Q: The target is a protein-serine/threonine phosphatase from Bilateria.

Target sequence: MALFRDMVSITEHLYLSSGAAACNKPKLNSRGITCIINATTNLPDPNIPGVEHVRVPVNDVPHSQLSAHFDGVCDKIESVQNQGGRTLVHCVGGISRSSALCLAYLMKHKKMTLEEAHTHVKARRPFIRPNIGFWRQLIEYEKTLYKKNSVTIIESNIGPILSVYEKETQGMMW

Starting binder: SDDEDNPNESEPELIKRMARLLSRLVFLLEYLKRKYGLNEKQTQEVTDILWKYFKKKQGKRALKHMSKKDFKIFMIGN

A model of the two together, with the target as the first chain:
């Protein structure tokens, strides 16, 4: 229906969406989704024949330990692909929790830096915006994987922001 | 003032324009929350004002891609 509510292909076997889009059974079927990763504490996992559910029960707040789930989720997405299936990752808005999990996956199994992963996902879903805590966790995950960081956090008049957003905040620092 | 709908604007250009304004509005909301100590009700009220501004600037084509409910989820996370 609306672009904001669409299921977006991140890779041939990985999709990202809002929780509302994740309820669209015809699209789940047509896209060959066999696994749904639900990154919420409050949205249901409806019973859909042939679809496995994985719950990542975290709230969209900076202190939630989403990174505790990175390896497990990333390896599950890869395992589903290896079995010939496809995975949908969602949260409520498809903005913060689910996008962060997609970024972690691209770093771990597609060998992207965090900056490359962000560019890749943002081009496909321009609405992504992980919260600052999840960005800190992704930055640390990149350091764990690659011993380097491609993204930094900059202090600004509106608080900490990412280096990739510095251009967008110029002229807004009143 | 220029027409908010531009029929010569491609879908990629429209999406970029939408995403840019959405980012700026999030940063503006975060600024206002910090400066004035907005509570939850006040944050909702400011978000309603920002929605009216977003509608005005984006035009009919962009609004097919994002409802008020979608906008509030984007801005506030519910």
């Amino acid at each position: 229906m609306a672009l904001f509510r669409d299921m977006v292909s991140i890779t041939e076997h990985l999709y990202l969406s809002s929780g509302a889009a994740a309820c669209n059974k015809p699209k789940l079927n047509s896209r060959g989704i066999t696994c749904i990763i639900n990154a919420t504490t409050n949205l249901p996992d409806p019973n859909i024949p042939g679809v496995e559910h994985v719950r990542v029960p975290v709230n969209d707040v900076p202190h939630s330990q989403l990174s505790a789930h990175f390896d497990g989720v990333c390896d599950k997405i890869e395992s589903v692909q290896n079995q010939g299936g496809r995975t949908l990752v969602h949260c409520v808005g498809g903005i913060s929790r689910s996008s962060a999990l997609c970024l972690a996956y691209l770093m771990k199994h597609k060998k992207m830096t965090l900056e490359e992963a962000h560019t890749h996902v943002k081009a496909r879903r321009p609405f992504i915006r992980p919260n600052i805590g999840f960005w800190r966790q992704l930055i640390e995950y990149e350091k764990t994987l690659y011993k380097k960081n491609s993204v930094t956090i900059i202090e600004s008049n509106i608080g900490p922001i990412l280096s990739v957003y510095e251009k967008e905040t110029q002229g807004m620092m009143w | 003032s220029d027409d908010e709908d531009n029929p010569n604007e491609s879908e990629p250009e429209l999406i970029k324009r939408m995403a840019r304004l959405l980012s700026r509005l999030v940063f503006l909301l975060e600024y206002l929350k910090r400066k004035y100590g907005l509570n939850e009700k006040q944050t909702q009220e400011v978000t309603d004002i920002l929605w009216k501004y977003f509608k005005k600037k984006q035009g009919k084509r962009a609004l097919k891609h994002m409802s008020k409910k979608d906008f509030k989820i984007f801005m506030i996370g519910n």

All structures and binding effects discussed here are predicted, not measured.

Binder F74 rests against target F4, I95 and F127, and its backbone hydrogen-bonds to target R129. Tell me what F74→Y does to affinity.

A: It leaves predicted affinity about unchanged, so the starting binder remains the incumbent, the best design so far. Tyrosine keeps those contacts, and binder A19 now meets target P126. The shared aromatic ring is probably what matters.

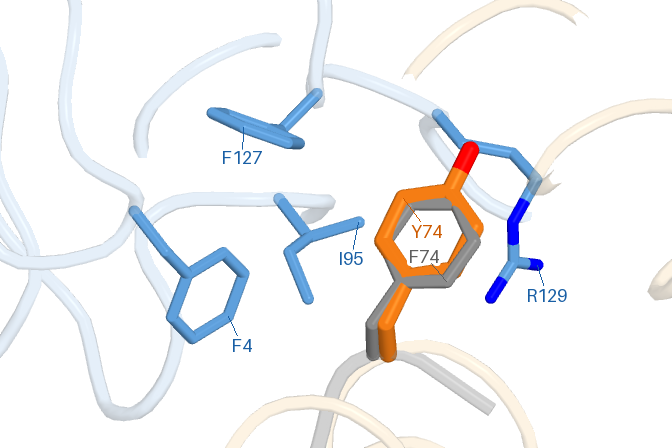
F74→Y, with the old side chain in gray, the new one in orange, and target F4, I95, F127 and R129 in blue. Here and below, any dashes link polar atoms that lie close in one sampled model; some don't hold up in repeat predictions, and the text doesn't count them.

Q: Binder K69 has no steady partner, and I73 only grazes target F4, V92, G93 and I95. Suppose K69→D + I73→V were present. Would this be a poorer binder?

A: No, it is predicted to be about as good, and the incumbent stays. D69 is also unengaged, V73 makes only light contact, and binder A19 again meets target P126. Neither edited side chain seems to contribute much here.

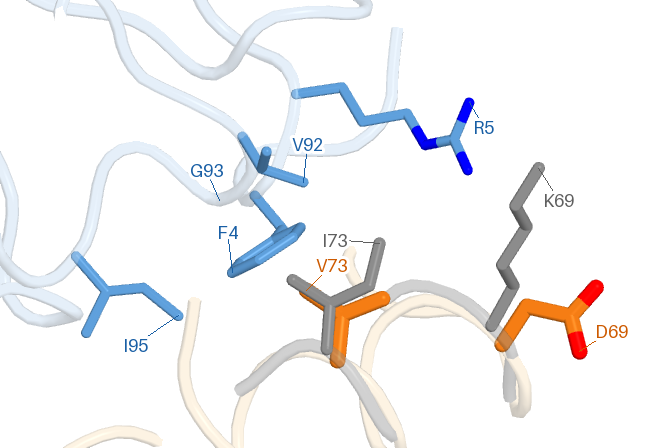
K69→D + I73→V, with target F4, R5, V92, G93 and I95.

Q: In the binder's first helix, F27 lies against target I158, Y165, T169 and M172, while L28 has no lasting contact. Should I expect F27→Y + L28→S to boost binding?

A: Yes, a boost is predicted, and both edits carry forward. Y27 touches target I158, E168, T169 and W174 and hydrogen-bonds to E168, while S28 brushes target M172 and W174. A ring with a hydroxyl may suit this partly polar surface, though the round cannot separate the edits.

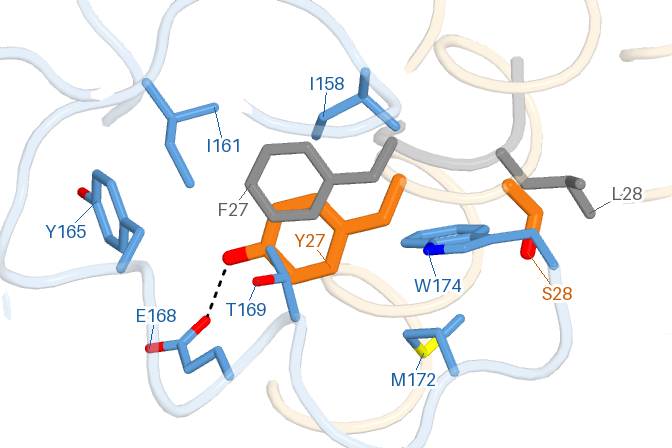
F27→Y + L28→S, with target I158, Y165, E168, T169, M172 and W174.

Q: Binder L22 sits on target F127. Binder R34 forms a salt bridge with target E155 and touches I158 and G159. Does the L22→F + R34→L variant bind less or more avidly than the incumbent?

A: Far less avidly, by prediction, so it is dropped. No reliable bound arrangement emerges, leaving no contacts to explain the result. Crowding at target F127 and loss of the salt bridge are both possibilities.

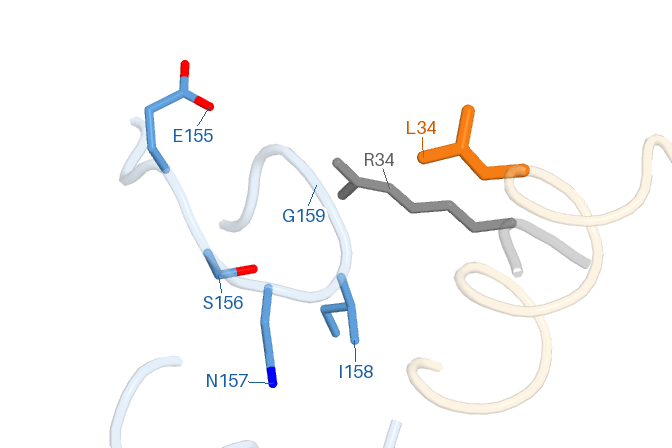
R34→L, with target E155, I158 and G159.

Q: Binder V26 leans on target R129. Tell me what V26→Y does to affinity.

A: It raises predicted affinity and joins the incumbent. Y26 both lies against target R129 and hydrogen-bonds to it, and a broad ring plausibly suits arginine's flat charged group. Nearby changes may also count: binder I15 meets target P126, and binder R20 and R24 engage target E168, while binder Y27 lets go of target I158 and E168.

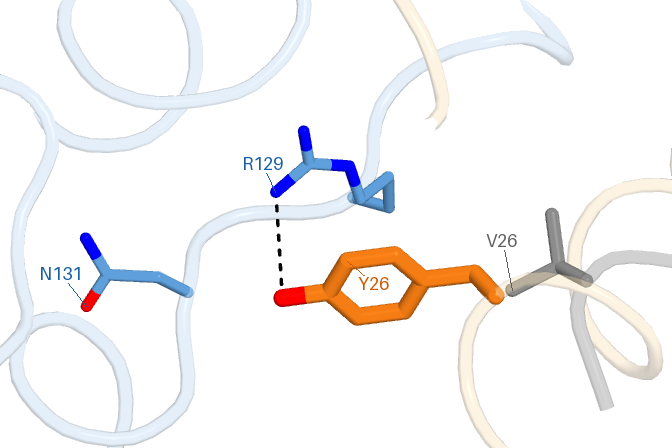
V26→Y, with target R129 and N131.

Q: Binder R24 hydrogen-bonds to the backbone of target E168 and touches M172, while binder Y26 holds target R129. Suppose R24→Q + Y26→N were present. Would the binder be poorer?

A: Yes, far poorer in the prediction, and the incumbent stands. The binder shifts, with Q24 grazing target R129 and I161, and N26 touching target R129 and N131. Losing the ring may unseat the helix, but either edit could be responsible.

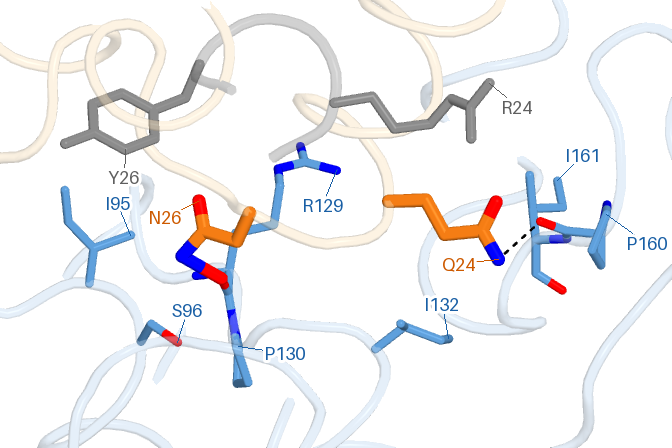
R24→Q + Y26→N, with the old binder overlaid on the new pose, near target R129, P130, I132 and I161.

Q: Binder R24 still has those partners, and F74 contacts target F4, I95, F127 and R129. Should I expect R24→Q + F74→Y to boost binding?

A: No, expect no real change, and neither edit is kept. Both new residues preserve the old contacts. Since glutamine is tolerated here, Y26→N looks like the main cause of the previous round's decline.

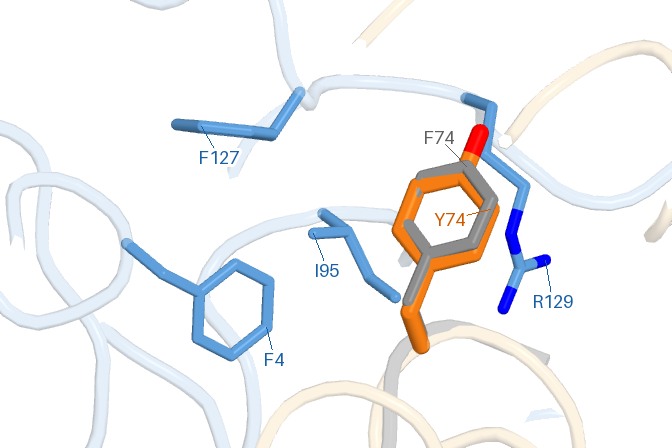
F74→Y, with target F4, I95, F127 and R129.

Q: Binder Y26 rests on and hydrogen-bonds to target R129, while binder K68 has no regular partner. Does Y26→A + K68→Y bind less or more avidly than the incumbent?

A: Less avidly, as modelled, so the pair is set aside. A26 still touches target R129 but loses the hydrogen bond, and binder F74 no longer presses on that arginine. Y68 stays unengaged, which points to the missing ring at position 26.

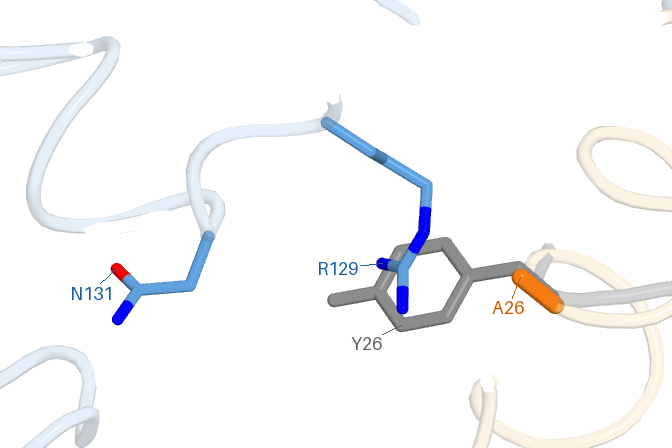
Y26→A, with target R129 and N131.

Q: Binder F74 nestles among target F4, I95, F127 and R129, with a backbone hydrogen bond to R129. Tell me what F74→Q does to affinity.

A: It lowers predicted affinity sharply, so F74 stays. Q74 keeps only target I95 and F127, the binder moves, and its D70 stops resting on target R5. A flexible polar side chain probably cannot replace a ring in this largely hydrophobic patch.

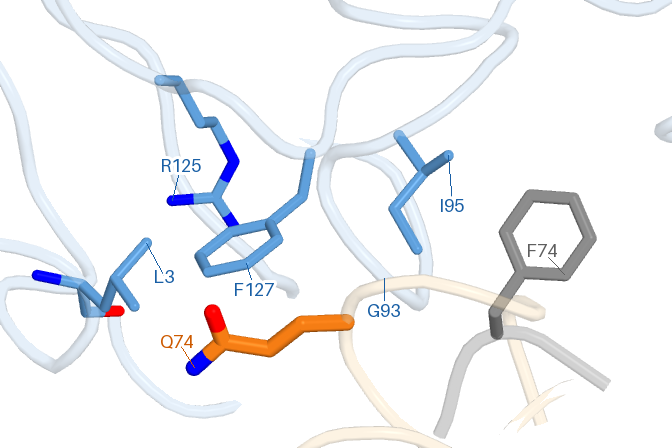
F74→Q, with the old binder overlaid on the new pose, near target L3, G93, I95, R125 and F127.

Q: Binder Y27 now lies against target I161, Y165 and T169, and R34 skims target I158, G159 and P160. Suppose Y27→G + R34→E were present. Would the binder be poorer?

A: Yes, it is predicted to be much poorer, and the incumbent holds. Neither new residue keeps a steady contact. The binder repositions, losing contacts from its M18, R24 and D70. Glycine removes the ring and tends to destabilize helices, although the charge reversal may also hurt.

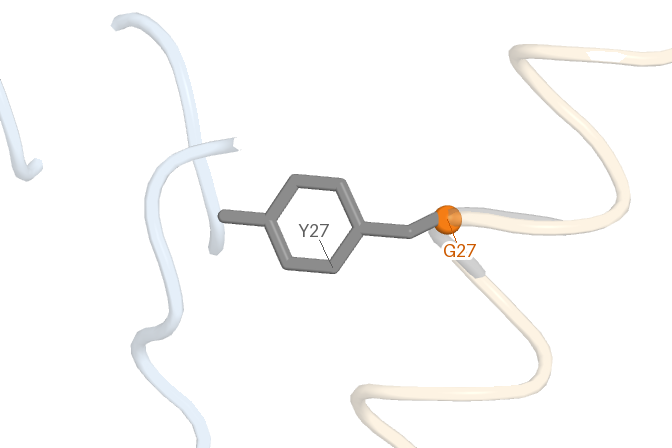
Y27→G, with the old binder overlaid on the new pose and no target residue near enough to draw.

Q: Binder S28 touches target W174. Binder D70 rests on target F4 and R5, forming a salt bridge with R5. Should I expect S28→L + D70→Q to boost binding?

A: Yes, expect a boost, and both enter the incumbent. The restored L28 lies against target W174, while Q70 only brushes target R5 and I95. Binder Y27 gains a hydrogen bond to the backbone of target L162, and binder I73 settles on target I95 and bonds through its backbone to target R129. These gains seem to outweigh losing the salt bridge, binder Y26's hydrogen bond and binder M66's contact with target F4. Neither edit can take sole credit.

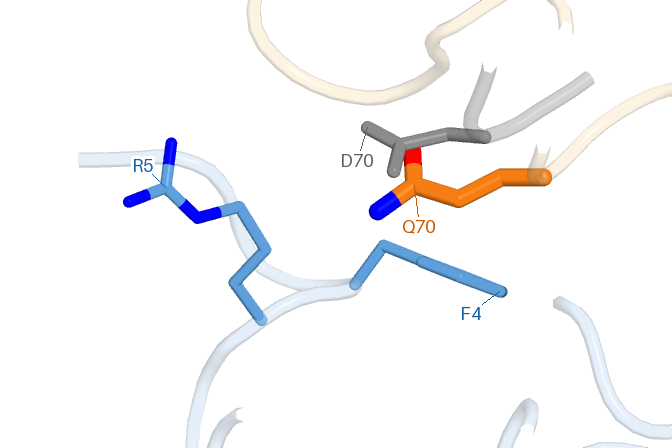
D70→Q, with target F4 and R5.

Q: Binder R34 now hydrogen-bonds to the backbone of target I158, and I73 contacts target G93, I95 and R129. Does R34→D + I73→V bind less or more avidly than the incumbent?

A: Less avidly, by prediction, so neither is adopted. D34 has no stable partner, and V73 retains only target I95. Aspartate is short and cannot donate arginine's hydrogen bond, which may explain the decline, though trimming the now engaged I73 could contribute.

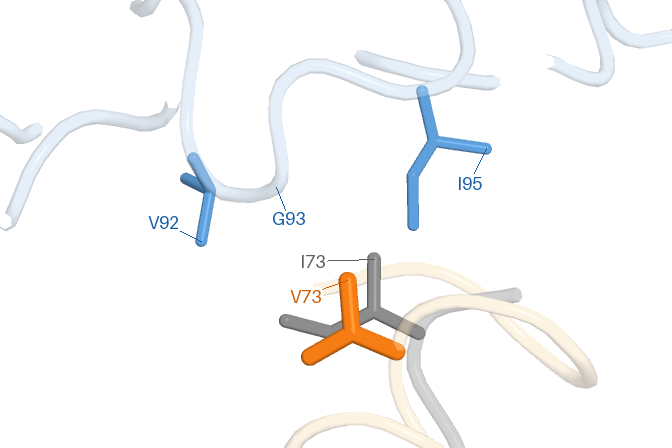
I73→V, with target V92, G93 and I95.

Q: Binder S23 touches target Y165 and hydrogen-bonds to E168. The binder's terminal N78 touches target V92 and bonds through its backbone to target D60. Tell me what S23→T + N78→D does to affinity.

A: It raises computed affinity, giving a new incumbent. T23 keeps only target Y165. D78 retains the old partners and adds a salt bridge to target R97, which plausibly outweighs repulsion from nearby target D60. Threonine's share is not isolated.

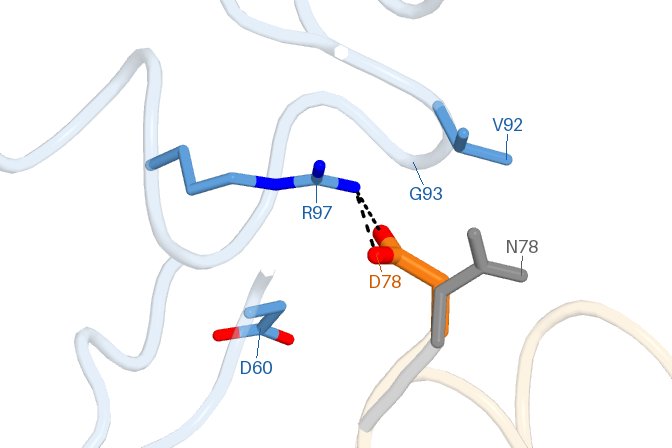
N78→D, with target D60, V92, G93 and R97.

Q: Binder R34 bonds to the backbone of target I158, and F74 sits against target I95, F127 and R129. Suppose R34→Y + F74→A were present. Would the binder be poorer?

A: Yes, a poorer one is predicted, and both edits are discarded. Y34 loses touch, A74 keeps only its backbone bond to target R129, and binder I73 and D78 lose backbone bonds. This fits a need for a ring at 74, though losing R34 may matter too.

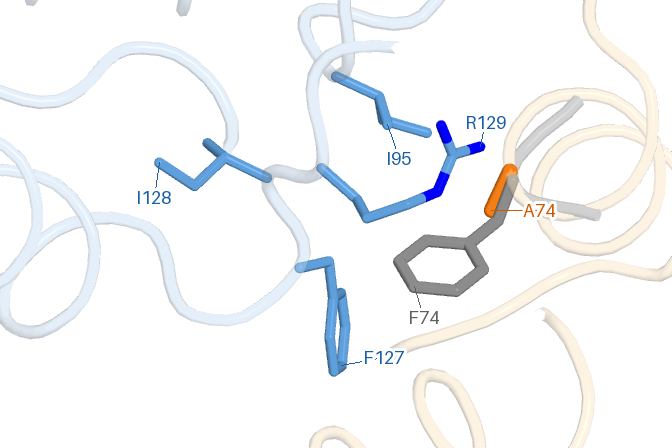
F74→A, with target I95, F127, I128 and R129.

Q: Binder R24 hydrogen-bonds to the backbones of target E168 and Q170 and lies along E168 and M172. Should I expect R24→Y to boost binding?

A: No, expect a decline, so R24 remains. Y24 touches target I158, T169 and M172 without those hydrogen bonds, and binder Y27 loses its bond to target L162. New contacts elsewhere apparently cannot make up for a flexible donor that reaches the target's backbone.

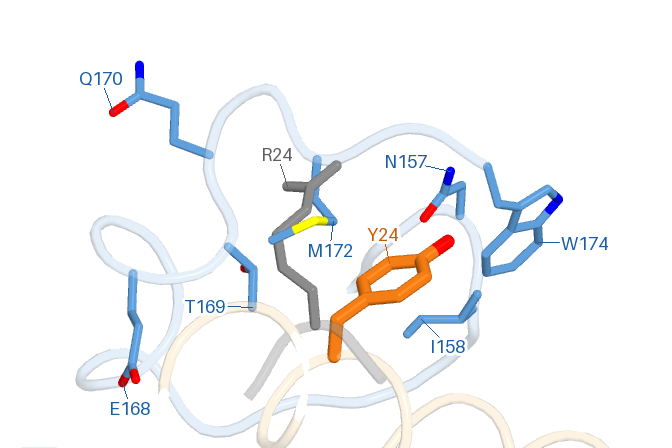
R24→Y, with target I158, E168, T169, Q170 and M172.

Q: Binder Q70 grazes target I95, while I73 rests on target G93 and I95 and bonds to R129. Does Q70→N + I73→M bind less or more avidly than the incumbent?

A: About equally avidly, as modelled, so the incumbent is unchanged. M73 keeps only target G93, but binder N70 and M66 pick up target F4, and binder D78 engages target G93. The gains and losses may cancel.

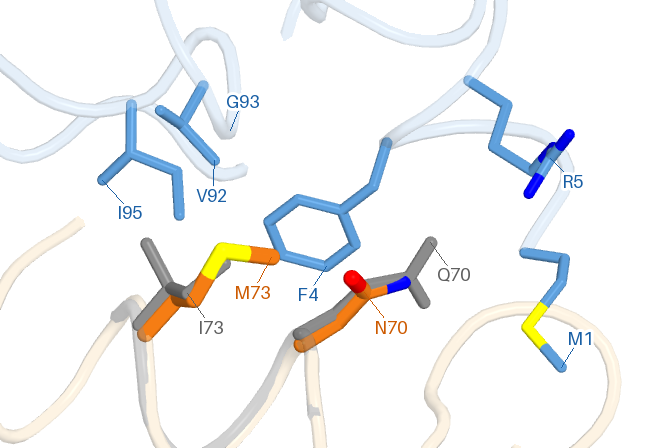
Q70→N + I73→M, with target F4, R5, V92, G93 and I95.

Q: Binder F74 still contacts target I95, F127 and R129. Tell me what F74→Y does to affinity in this incumbent.

A: It leaves predicted affinity essentially unchanged, and F74 is retained. Tyrosine reproduces the packing and the backbone bond, again suggesting that its hydroxyl adds little.

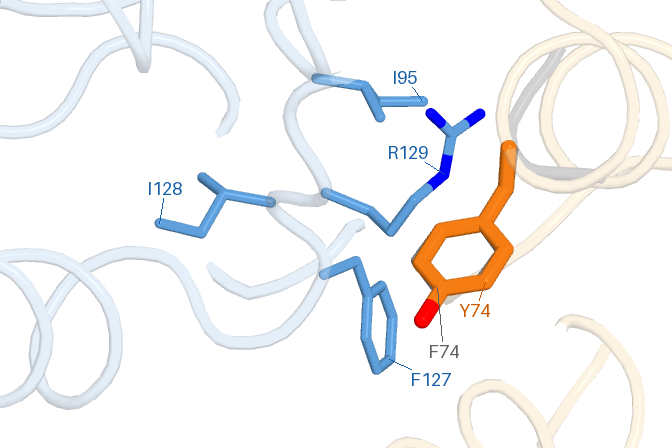
F74→Y, with target I95, F127, I128 and R129.

Q: Which design is best overall?

A: The incumbent carrying S23→T + V26→Y + F27→Y + D70→Q + N78→D. It is predicted to bind far better than the start, with a confidently modelled interface.

Final binder: SDDEDNPNESEPELIKRMARLLTRLYYLLEYLKRKYGLNEKQTQEVTDILWKYFKKKQGKRALKHMSKKQFKIFMIGD

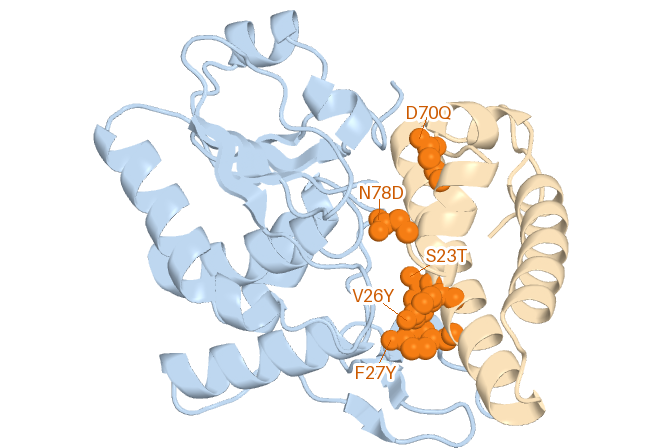
The final complex, with the target in pale blue, the binder in pale orange and side chains that differ from the start as orange spheres.

Q: What does this target want from a binder?

A: The predictions favor aromatic rings at key binder positions: phenylalanine or tyrosine at 74 against target I95, F127 and R129, tyrosine at 26 against target R129, and tyrosine at 27 beside target I161, L162 and Y165. Hydrophobic binder residues I15, M18, A19, L22 and M66 cover target F127.

They also favor long hydrogen-bond donors that reach the target's backbone, arginine or glutamine at 24 and arginine at 34, plus aspartate at 78 facing target R97. The evidence for 27, 34 and 78 comes only from paired edits. Binder positions 69, 70 and 73 appear more forgiving, depending on their surroundings.

The predictions argue against small or non-aromatic polar replacements for the rings at 26, 27 and 74, against tyrosine at 24 and, less certainly, against enlarging L22 or giving up R34.